Reshaping a nanobody against a cupin domain protein

Our target is an (S)-ureidoglycine aminohydrolase cupin domain-containing protein from Actinomycetota.

The target sequence: MSTEQTVLDAEALDAGYKPFLVEGAETGELSELIGRAGVRAGVFRVQPREYPDRTPVPYLFETDEYIWVIEGEVHIESKTGQRTVLRAGDSAYFRQGSESTWTFHAPFRKFSVEIETEEAGA

The starting nanobody, with both chains numbered sequentially: EVQLVESGGGLVQAGESLRLSCAASGSTDDGFSAGWYRQPPGKQREGVAAINSNDGTSYAESVKGRFAISKANAKNTVYLQMNSLRPEDTAVYYCKVYRGKSRYWGQGTQVTVSS

The two are predicted to dock like this:
């Protein structure tokens, strides 16, 4: 099947959410938009009153990652103690190797694009 | 912790087929995303095929129509069916599996296609 374009419409998005693990713990859900090898993209969510809503979780970025916050907000504390709040409409970039603590304020959703540096097109 | 075991590589003639397998050990996951990558002699590793947690697939232009990625979630295994092999497909093939925020690489399996 051709993959010239792919679409994650509202129905496919809702049907596609799967548990997302961070250090072995289910931490929200991800609904993926398939694209080229070396890039993982999709919508990540945290639902109200389910883990990890309002619970600080560790976040290690193993890839470069760009995000767009669709809904809600997240409070981020960097390893150096810098605090950032990202809210609906905000975009951010996280460099591979970044470590931080994320506290989601559900309902929360973000679109994410994770880019493998070792998989840069040859 | 996840360990990946690749198998199915080898030496074949142009036009033949091979099927690679990559079995993930450790905790079972109902849905995972995975990909196949290859490193041709003297070149950088490149993406070949990807499959997401919802079975959506994507392929490098050079393999479209010849290769097919699939997975068996219950077995934590991803496959790459390689048909109509060409000498330029010669490479070490690697699988990669995402488990949530973490990614894991296999050790690689050699595929050699002679003319």
């Amino acid at each position: 099947m051709s993959t010239e374009q792919t679409v994650l419409d509202a129905e496919a998005l809702d049907a596609g959410y799967k548990p997302f693990l961070v250090e072995g713990a289910e931490t929200g859900e991800l609904s993926e938009l398939i694209g080229r090898a070396g890039v993982r993209a999709g919508v990540f969510r945290v639902q109200p009153r389910e883990y990890p809503d309002r619970t600080p979780v560790p976040y290690l970025f193993e890839t470069d990652e760009y995000i767009w916050v669709i809904e809600g907000e997240v409070h981020i504390e960097s390893k150096t103690g810098q605090r950032t709040v990202l809210r609906a409409g905000d975009s951010a970039y996280f460099r591979q190797g970044s470590e931080s603590t994320w506290t989601f304020h559900a309902p929360f959703r973000k679109f994410s694009v994770e880019i493998e540096t070792e998989e840069a097109g040859a | 912790e996840v360990q990946l075991v690749e198998s199915g590589g080898g030496l074949v003639q142009a036009g033949e087929s091979l099927r690679l397998s990559c079995a993930a050990s450790g905790s079972t996951d109902d849905g995972f995303s995975a990909g196949w990558y290859r490193q041709p002699p003297g070149k950088q590793r490149e993406g070949v095929a990807a499959i997401n947690s919802n079975d959506g697939t994507s392929y490098a232009e050079s393999v479209k129509g010849r290769f097919a990625i699939s997975k068996a979630n219950a077995k934590n295994t991803v496959y790459l069916q390689m048909n109509s092999l060409r000498p330029e497909d010669t490479a070490v093939y690697y699988c990669k599996v995402y488990r949530g925020k973490s990614r894991y690489w296999g050790q690689g399996t050699q595929v050699t296609v002679s003319s």

Every structure and binding effect we discuss is predicted by computer, and none is measured in a laboratory.

We begin with G100Q and R103N in the binder's CDR3, and in their presence predicted binding is greatly diminished. In the parent, the backbone of G100 hydrogen bonds to target R40, while R103 hydrogen bonds to target E62 and forms a salt bridge with E116. The mutant has no reliable docking arrangement. Glutamine may crowd a spot that suits glycine, but we cannot separate the two mutations.

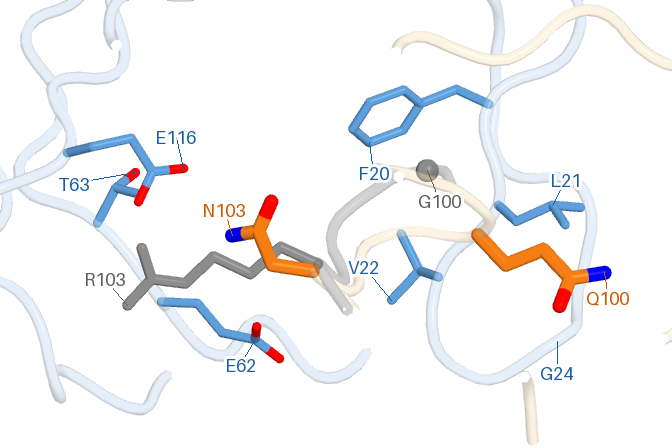
R103N and G100Q are overlaid on the earlier pose near target L21, E62 and E116, with old side chains gray, new ones orange and target residues blue. These views use one predicted model apiece and draw its polar contacts as dashes; the discussion ignores those that don't recur across predictions.

For the binder carrying Y98L and K101R, also in CDR3, the modelled association is favored over the parent's. Leucine gives up the tyrosine's hydrogen bond to target E116 but still rests against R40. Arginine keeps what lysine had: packing against target F20, V22, Y59 and F61, backbone pairing with L21, and a salt bridge to E65. It adds a hydrogen bond to the backbone of target L60, plausibly because its broad tip can serve several acceptors. Binder R103 also shifts, gaining a salt bridge to target E114 but approaching the positive R40. We carry both mutations forward.

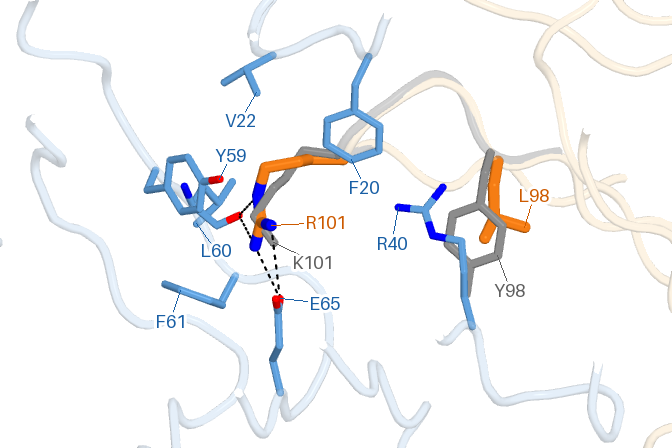
K101R and Y98L are shown with target F20, R40, Y59, L60 and E65.

Now N52T and S58Q in CDR2, against this new parent: the mutant is predicted to bind far more weakly. N52 lies against target E32 and I34, and S58 touches I34 and hydrogen bonds to the backbone of G35. The mutant yields no trustworthy pose, so we can only suspect that branching at 52 or extra length at 58 fits this stretch poorly.

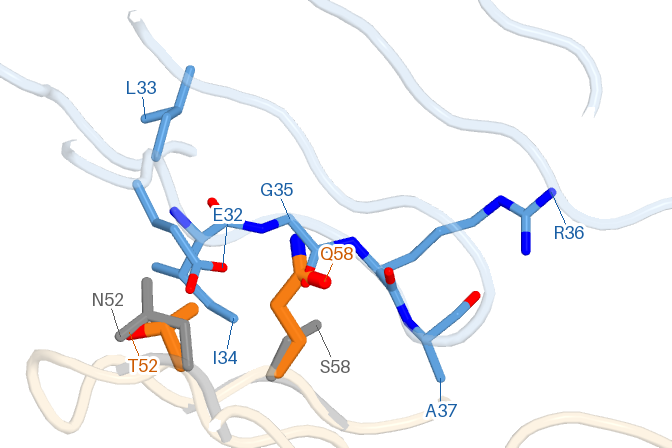
S58Q and N52T are overlaid on the earlier pose beside target E32, I34 and G35.

What we model next is G31N in CDR1 with R99F in CDR3, and it appears to enhance binding. Glycine only grazes target K18, whereas asparagine has a side chain to lay against it. R99 brushes target L21, and phenylalanine finds no lasting partner. The K18 contact is a possible explanation, although an effect of F99 on the loop itself could matter too. This becomes the parent.

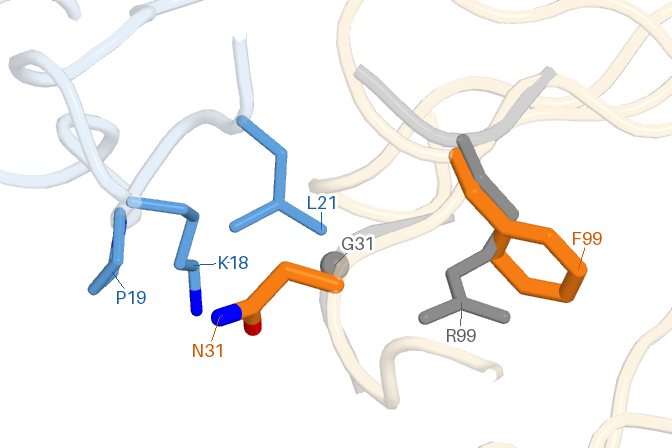
G31N and R99F are shown with target K18, P19 and L21.

With T57S and Y59R in the binder's CDR2, predicted affinity goes sharply down. T57 scarcely reaches target I34, and the binder's Y59 has no consistent contact, yet the mutant cannot be placed with confidence. The contacts do not explain this result.

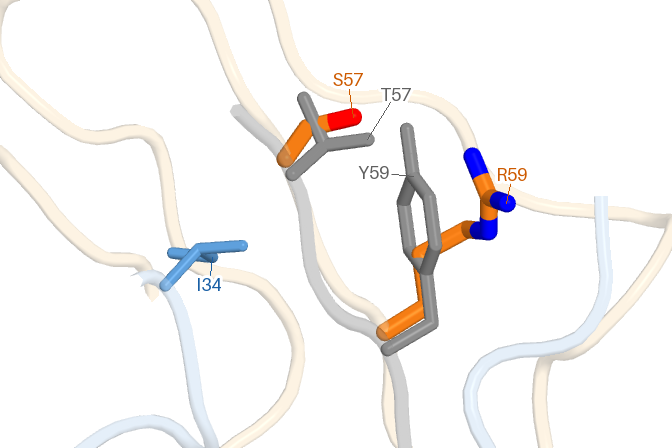
Y59R and T57S are overlaid on the earlier pose with target I34.

In the presence of D29N in CDR1 and A50V in CDR2, computed binding is much diminished. D29 sits against target L21, and A50 against target A37. No dependable pose emerges. Two alanines meeting suggests a close fit with little room for valine, though removing the charge at 29 may also contribute.

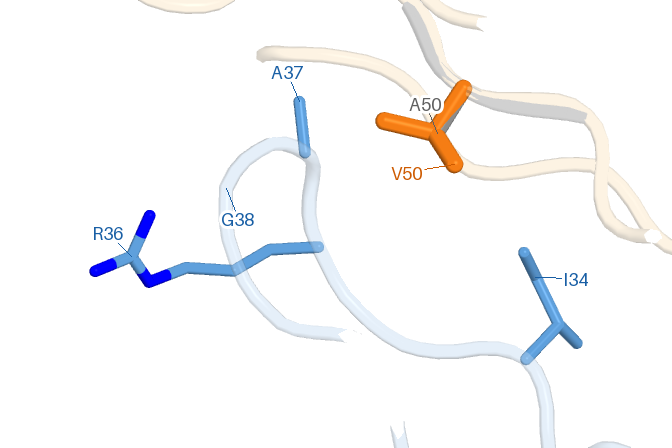
A50V is overlaid on the earlier pose near target I34, R36, A37 and G38.

For the binder carrying N52D and L98Y, the predicted association is strongly disfavored. Here we do have a pose to read. Aspartate still lies against target E32 and I34, but it puts a negative charge beside that glutamate, and repulsion is a reasonable suspect. The restored tyrosine contacts target R40 without recovering its hydrogen bond to E116, and binder R103 loses touch with target T63.

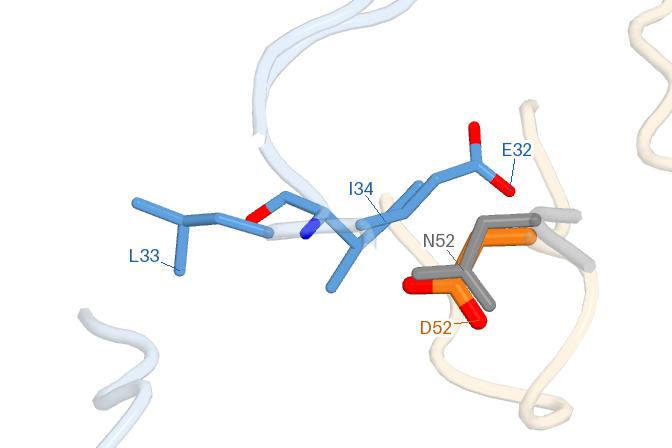
N52D is shown beside target E32, L33 and I34.

Take R101K and R103S against the parent: the mutant is expected to bind far more weakly, and it has no convincing pose. R101 is the residue reaching target E65 and the L60 backbone, and R103 forms salt bridges with target E114 and E116, which serine cannot do. Lysine did occupy 101 in the starting complex, so the trouble may lie in changing both contacts together.

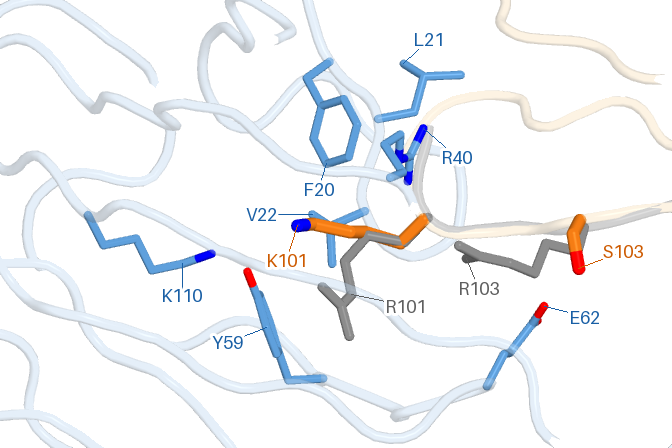
R101K and R103S are overlaid on the earlier pose near target F20, R40, Y59 and E62.

Here we model S53R in CDR2 with R103P in CDR3, and it appears to impair binding severely. In the parent, S53 hydrogen bonds to target E32. The mutant docks differently, with R53 against target E50 and P103 making no sustained contact. Proline has neither a positive charge nor a backbone NH to donate, so it probably cannot hold the acidic patch around target E62.

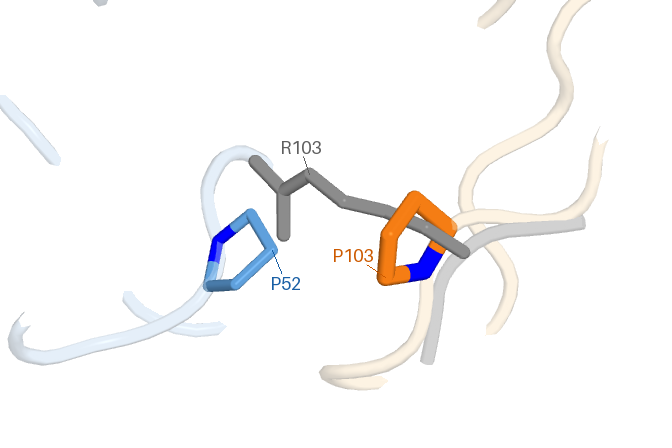
R103P is shown near target P52, with the old binder laid onto the new pose.

With L98I and R101S, predicted affinity drops steeply, and the pose becomes uncertain. Isoleucine moves the branch closer to the backbone where leucine meets target R40. Serine is the more drastic change, since it is too short to lie along target F20, V22 and Y59 and has no charge for E65. That seems the likelier cause.

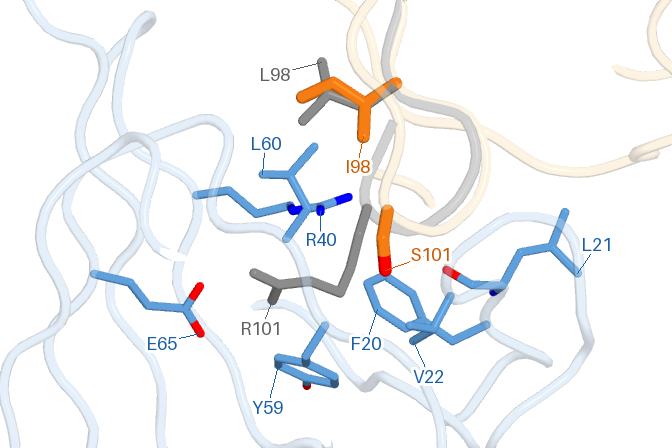
R101S and L98I are overlaid on the earlier pose near target F20, V22, R40, Y59 and E65.

In the presence of T57A and S58L, modelled binding is greatly reduced, again without a reliable pose. T57 has only its glancing contact with target I34 to lose. Leucine at 58 replaces the hydroxyl near the target's G35 backbone with a larger, nonpolar group. Like glutamine earlier, it may be too long for the site.

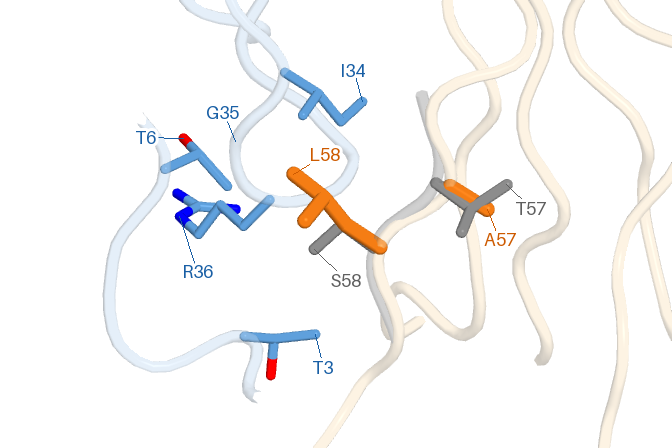
S58L and T57A are overlaid on the earlier pose near target I34, G35 and R36.

For the binder carrying A50M and N52R, the computed association is heavily disfavored. You might expect arginine to suit target E32, but no credible complex forms. Both new side chains are much longer than those that fit against target A37, E32 and I34, so crowding is plausible.

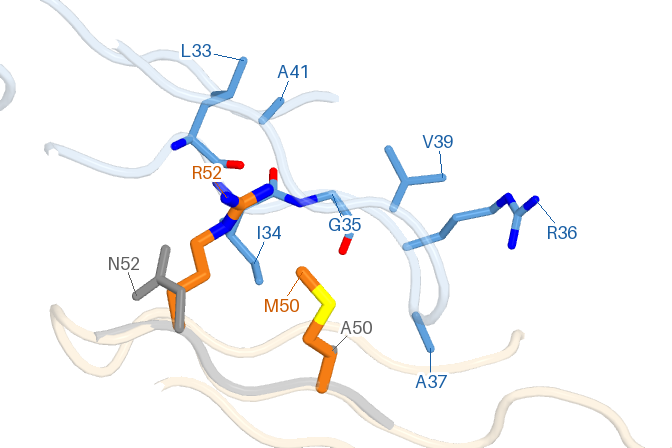
N52R and A50M are overlaid on the earlier pose near target L33, I34, R36 and A37.

Now N52G and R101G versus the parent: the mutant is predicted to bind far more weakly. Glycine removes the side chain against target E32 and I34, along with the one running past F20 and Y59 to E65, and it may loosen both loops. With no settled pose, we cannot divide the loss between them.

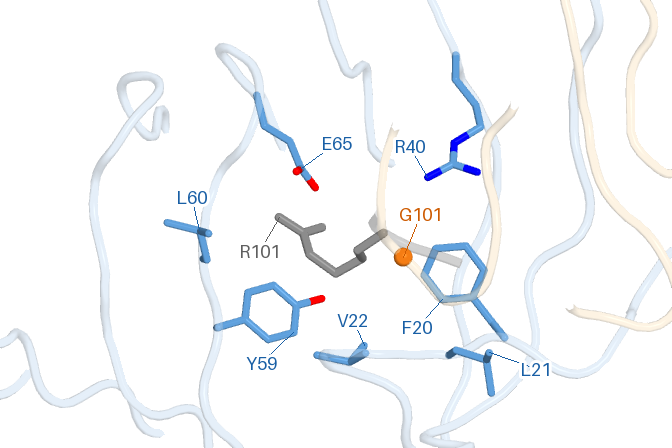
R101G is overlaid on the earlier pose near target F20, V22, Y59, L60 and E65.

The next mutant combines S58D with R103S, and it appears to enhance binding in the model. Aspartate gives up the hydrogen bond to target G35 and packs against G35 and R36, where a negative charge may be welcome, although no salt bridge appears. Serine at 103 loses the salt bridges to target E114 and E116, but keeps the backbone hydrogen bond to E62 and adds another to that glutamate. It also removes a positive charge from beside target R40.

Elsewhere, the binder's framework Y37 now hydrogen bonds to target E116 and N52 to the L33 backbone, while R101 slips off target F61. Notice that R103S was also in a much weaker mutant with R101K, so its effect seems to depend on its company. We keep both mutations.

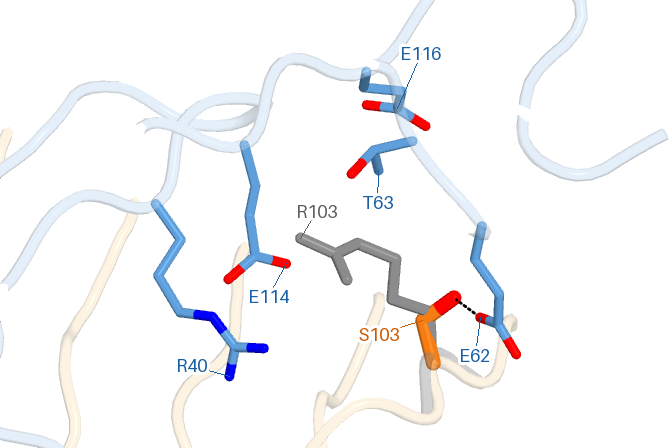
R103S is shown with target R40, E62, T63, E114 and E116.

With N31F and R101K, predicted affinity falls a long way, and the docking is unreliable. Phenylalanine puts a bulky ring where asparagine meets target K18. Lysine keeps the charge for target E65, but in the starting complex it lacked arginine's bond to the L60 backbone. Both mutants that restore lysine also have serine at 103, which hints that this combination is unfavorable.

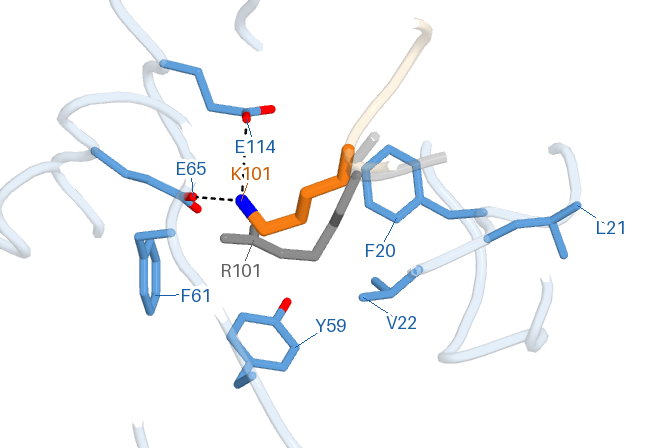
R101K is shown with target F20, V22, Y59, F61 and E65.

In the presence of T57F and D58K, computed binding is sharply diminished, and no pose can be trusted. An aromatic ring replaces the threonine skimming target I34, and a long positive side chain replaces the aspartate against G35 and R36. Repulsion from R36 is possible, and length would also fit what we saw with glutamine and leucine. Every change at 58 has had a partner, though, so this remains inference.

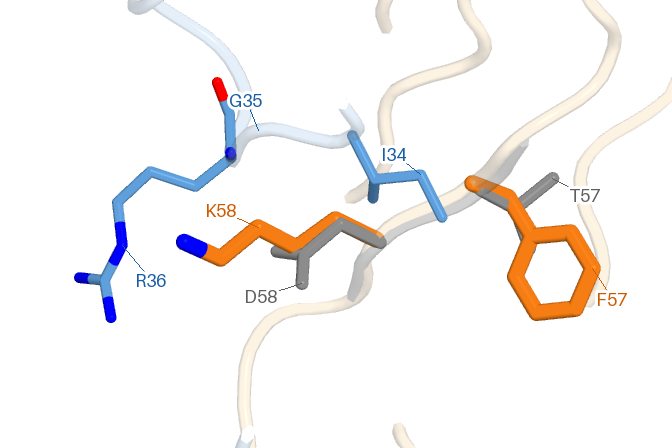
D58K and T57F are overlaid on the earlier pose beside target I34, G35 and R36.

For the binder carrying D29F and N52M, the predicted association is strongly disfavored. Phenylalanine still touches target L21. Methionine spreads over target E32, I34 and G35 but loses asparagine's hydrogen bond to the L33 backbone. Nearby, binder N54 trades its hydrogen bonds to target G16 and K18 for one to the E32 backbone. Binder R101 regains target F61, but the added packing apparently fails to repay the disturbed polar contacts.

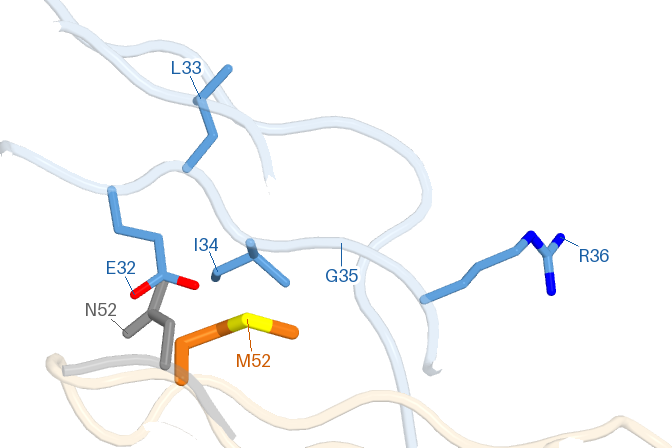
N52M is shown with target E32, L33, I34 and G35.

Set S53N and S103V against the parent: the mutant is expected to bind far more weakly, with no secure pose. The backbone of S53 hydrogen bonds to target E32, and asparagine may crowd that approach. Valine has no hydroxyl to offer target E62, and it brings a branched, nonpolar group to an acidic surface.

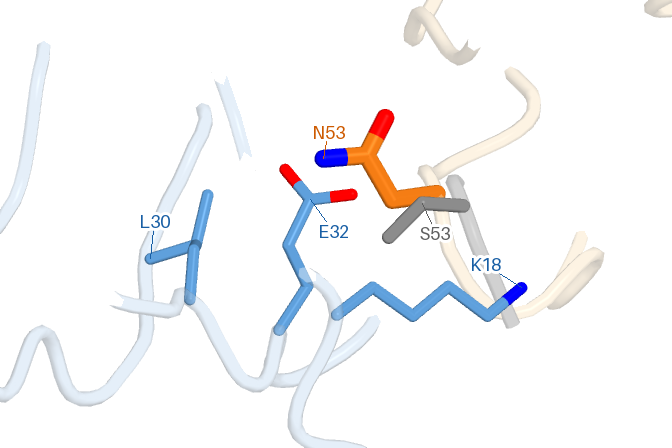
S53N is shown near target K18, L30 and E32.

The best design overall is therefore the parent formed by S58D and R103S, which also carries G31N, Y98L, R99F and K101R. It is predicted to bind far better than the starting nanobody, with a confidently modelled interface.

Its sequence: EVQLVESGGGLVQAGESLRLSCAASGSTDDNFSAGWYRQPPGKQREGVAAINSNDGTDYAESVKGRFAISKANAKNTVYLQMNSLRPEDTAVYYCKVLFGRSSYWGQGTQVTVSS

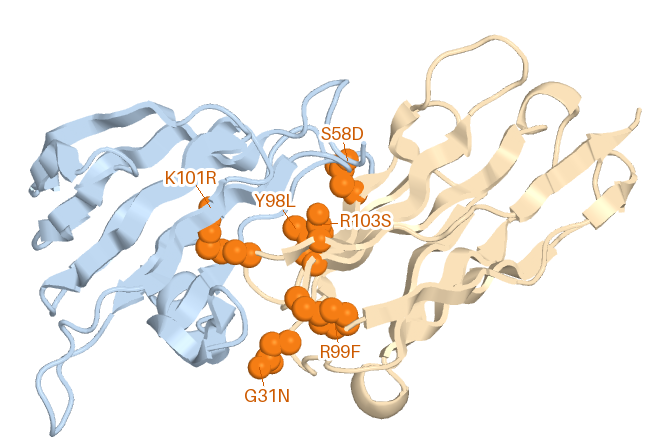
The final complex is shown with the target pale blue, the binder pale orange, and side chains that differ from the start as orange spheres.

So what does this target want, remembering that our mutations all come in pairs? In CDR3, the predictions favor arginine at 101, long enough to lie along target F20, V22 and Y59 and able to bond with E65 and the L60 backbone. They favor L98 and G100 against target R40, and serine at 103 for target E62, at least alongside D58 and R101. Binder K96, Y37 and W105 surround target E116, though we never vary them.

In CDR2, the predictions favor compact residues: alanine at 50 against target A37, asparagine at 52 and serine at 53 by E32, and aspartate at 58 by G35 and R36. Binder N54 and N31 meet target K18, and D29 rests on L21. The predictions argue against long side chains at 50, 52, 53 and 58, a negative charge next to target E32, a shortened side chain at 101, and proline or valine at 103.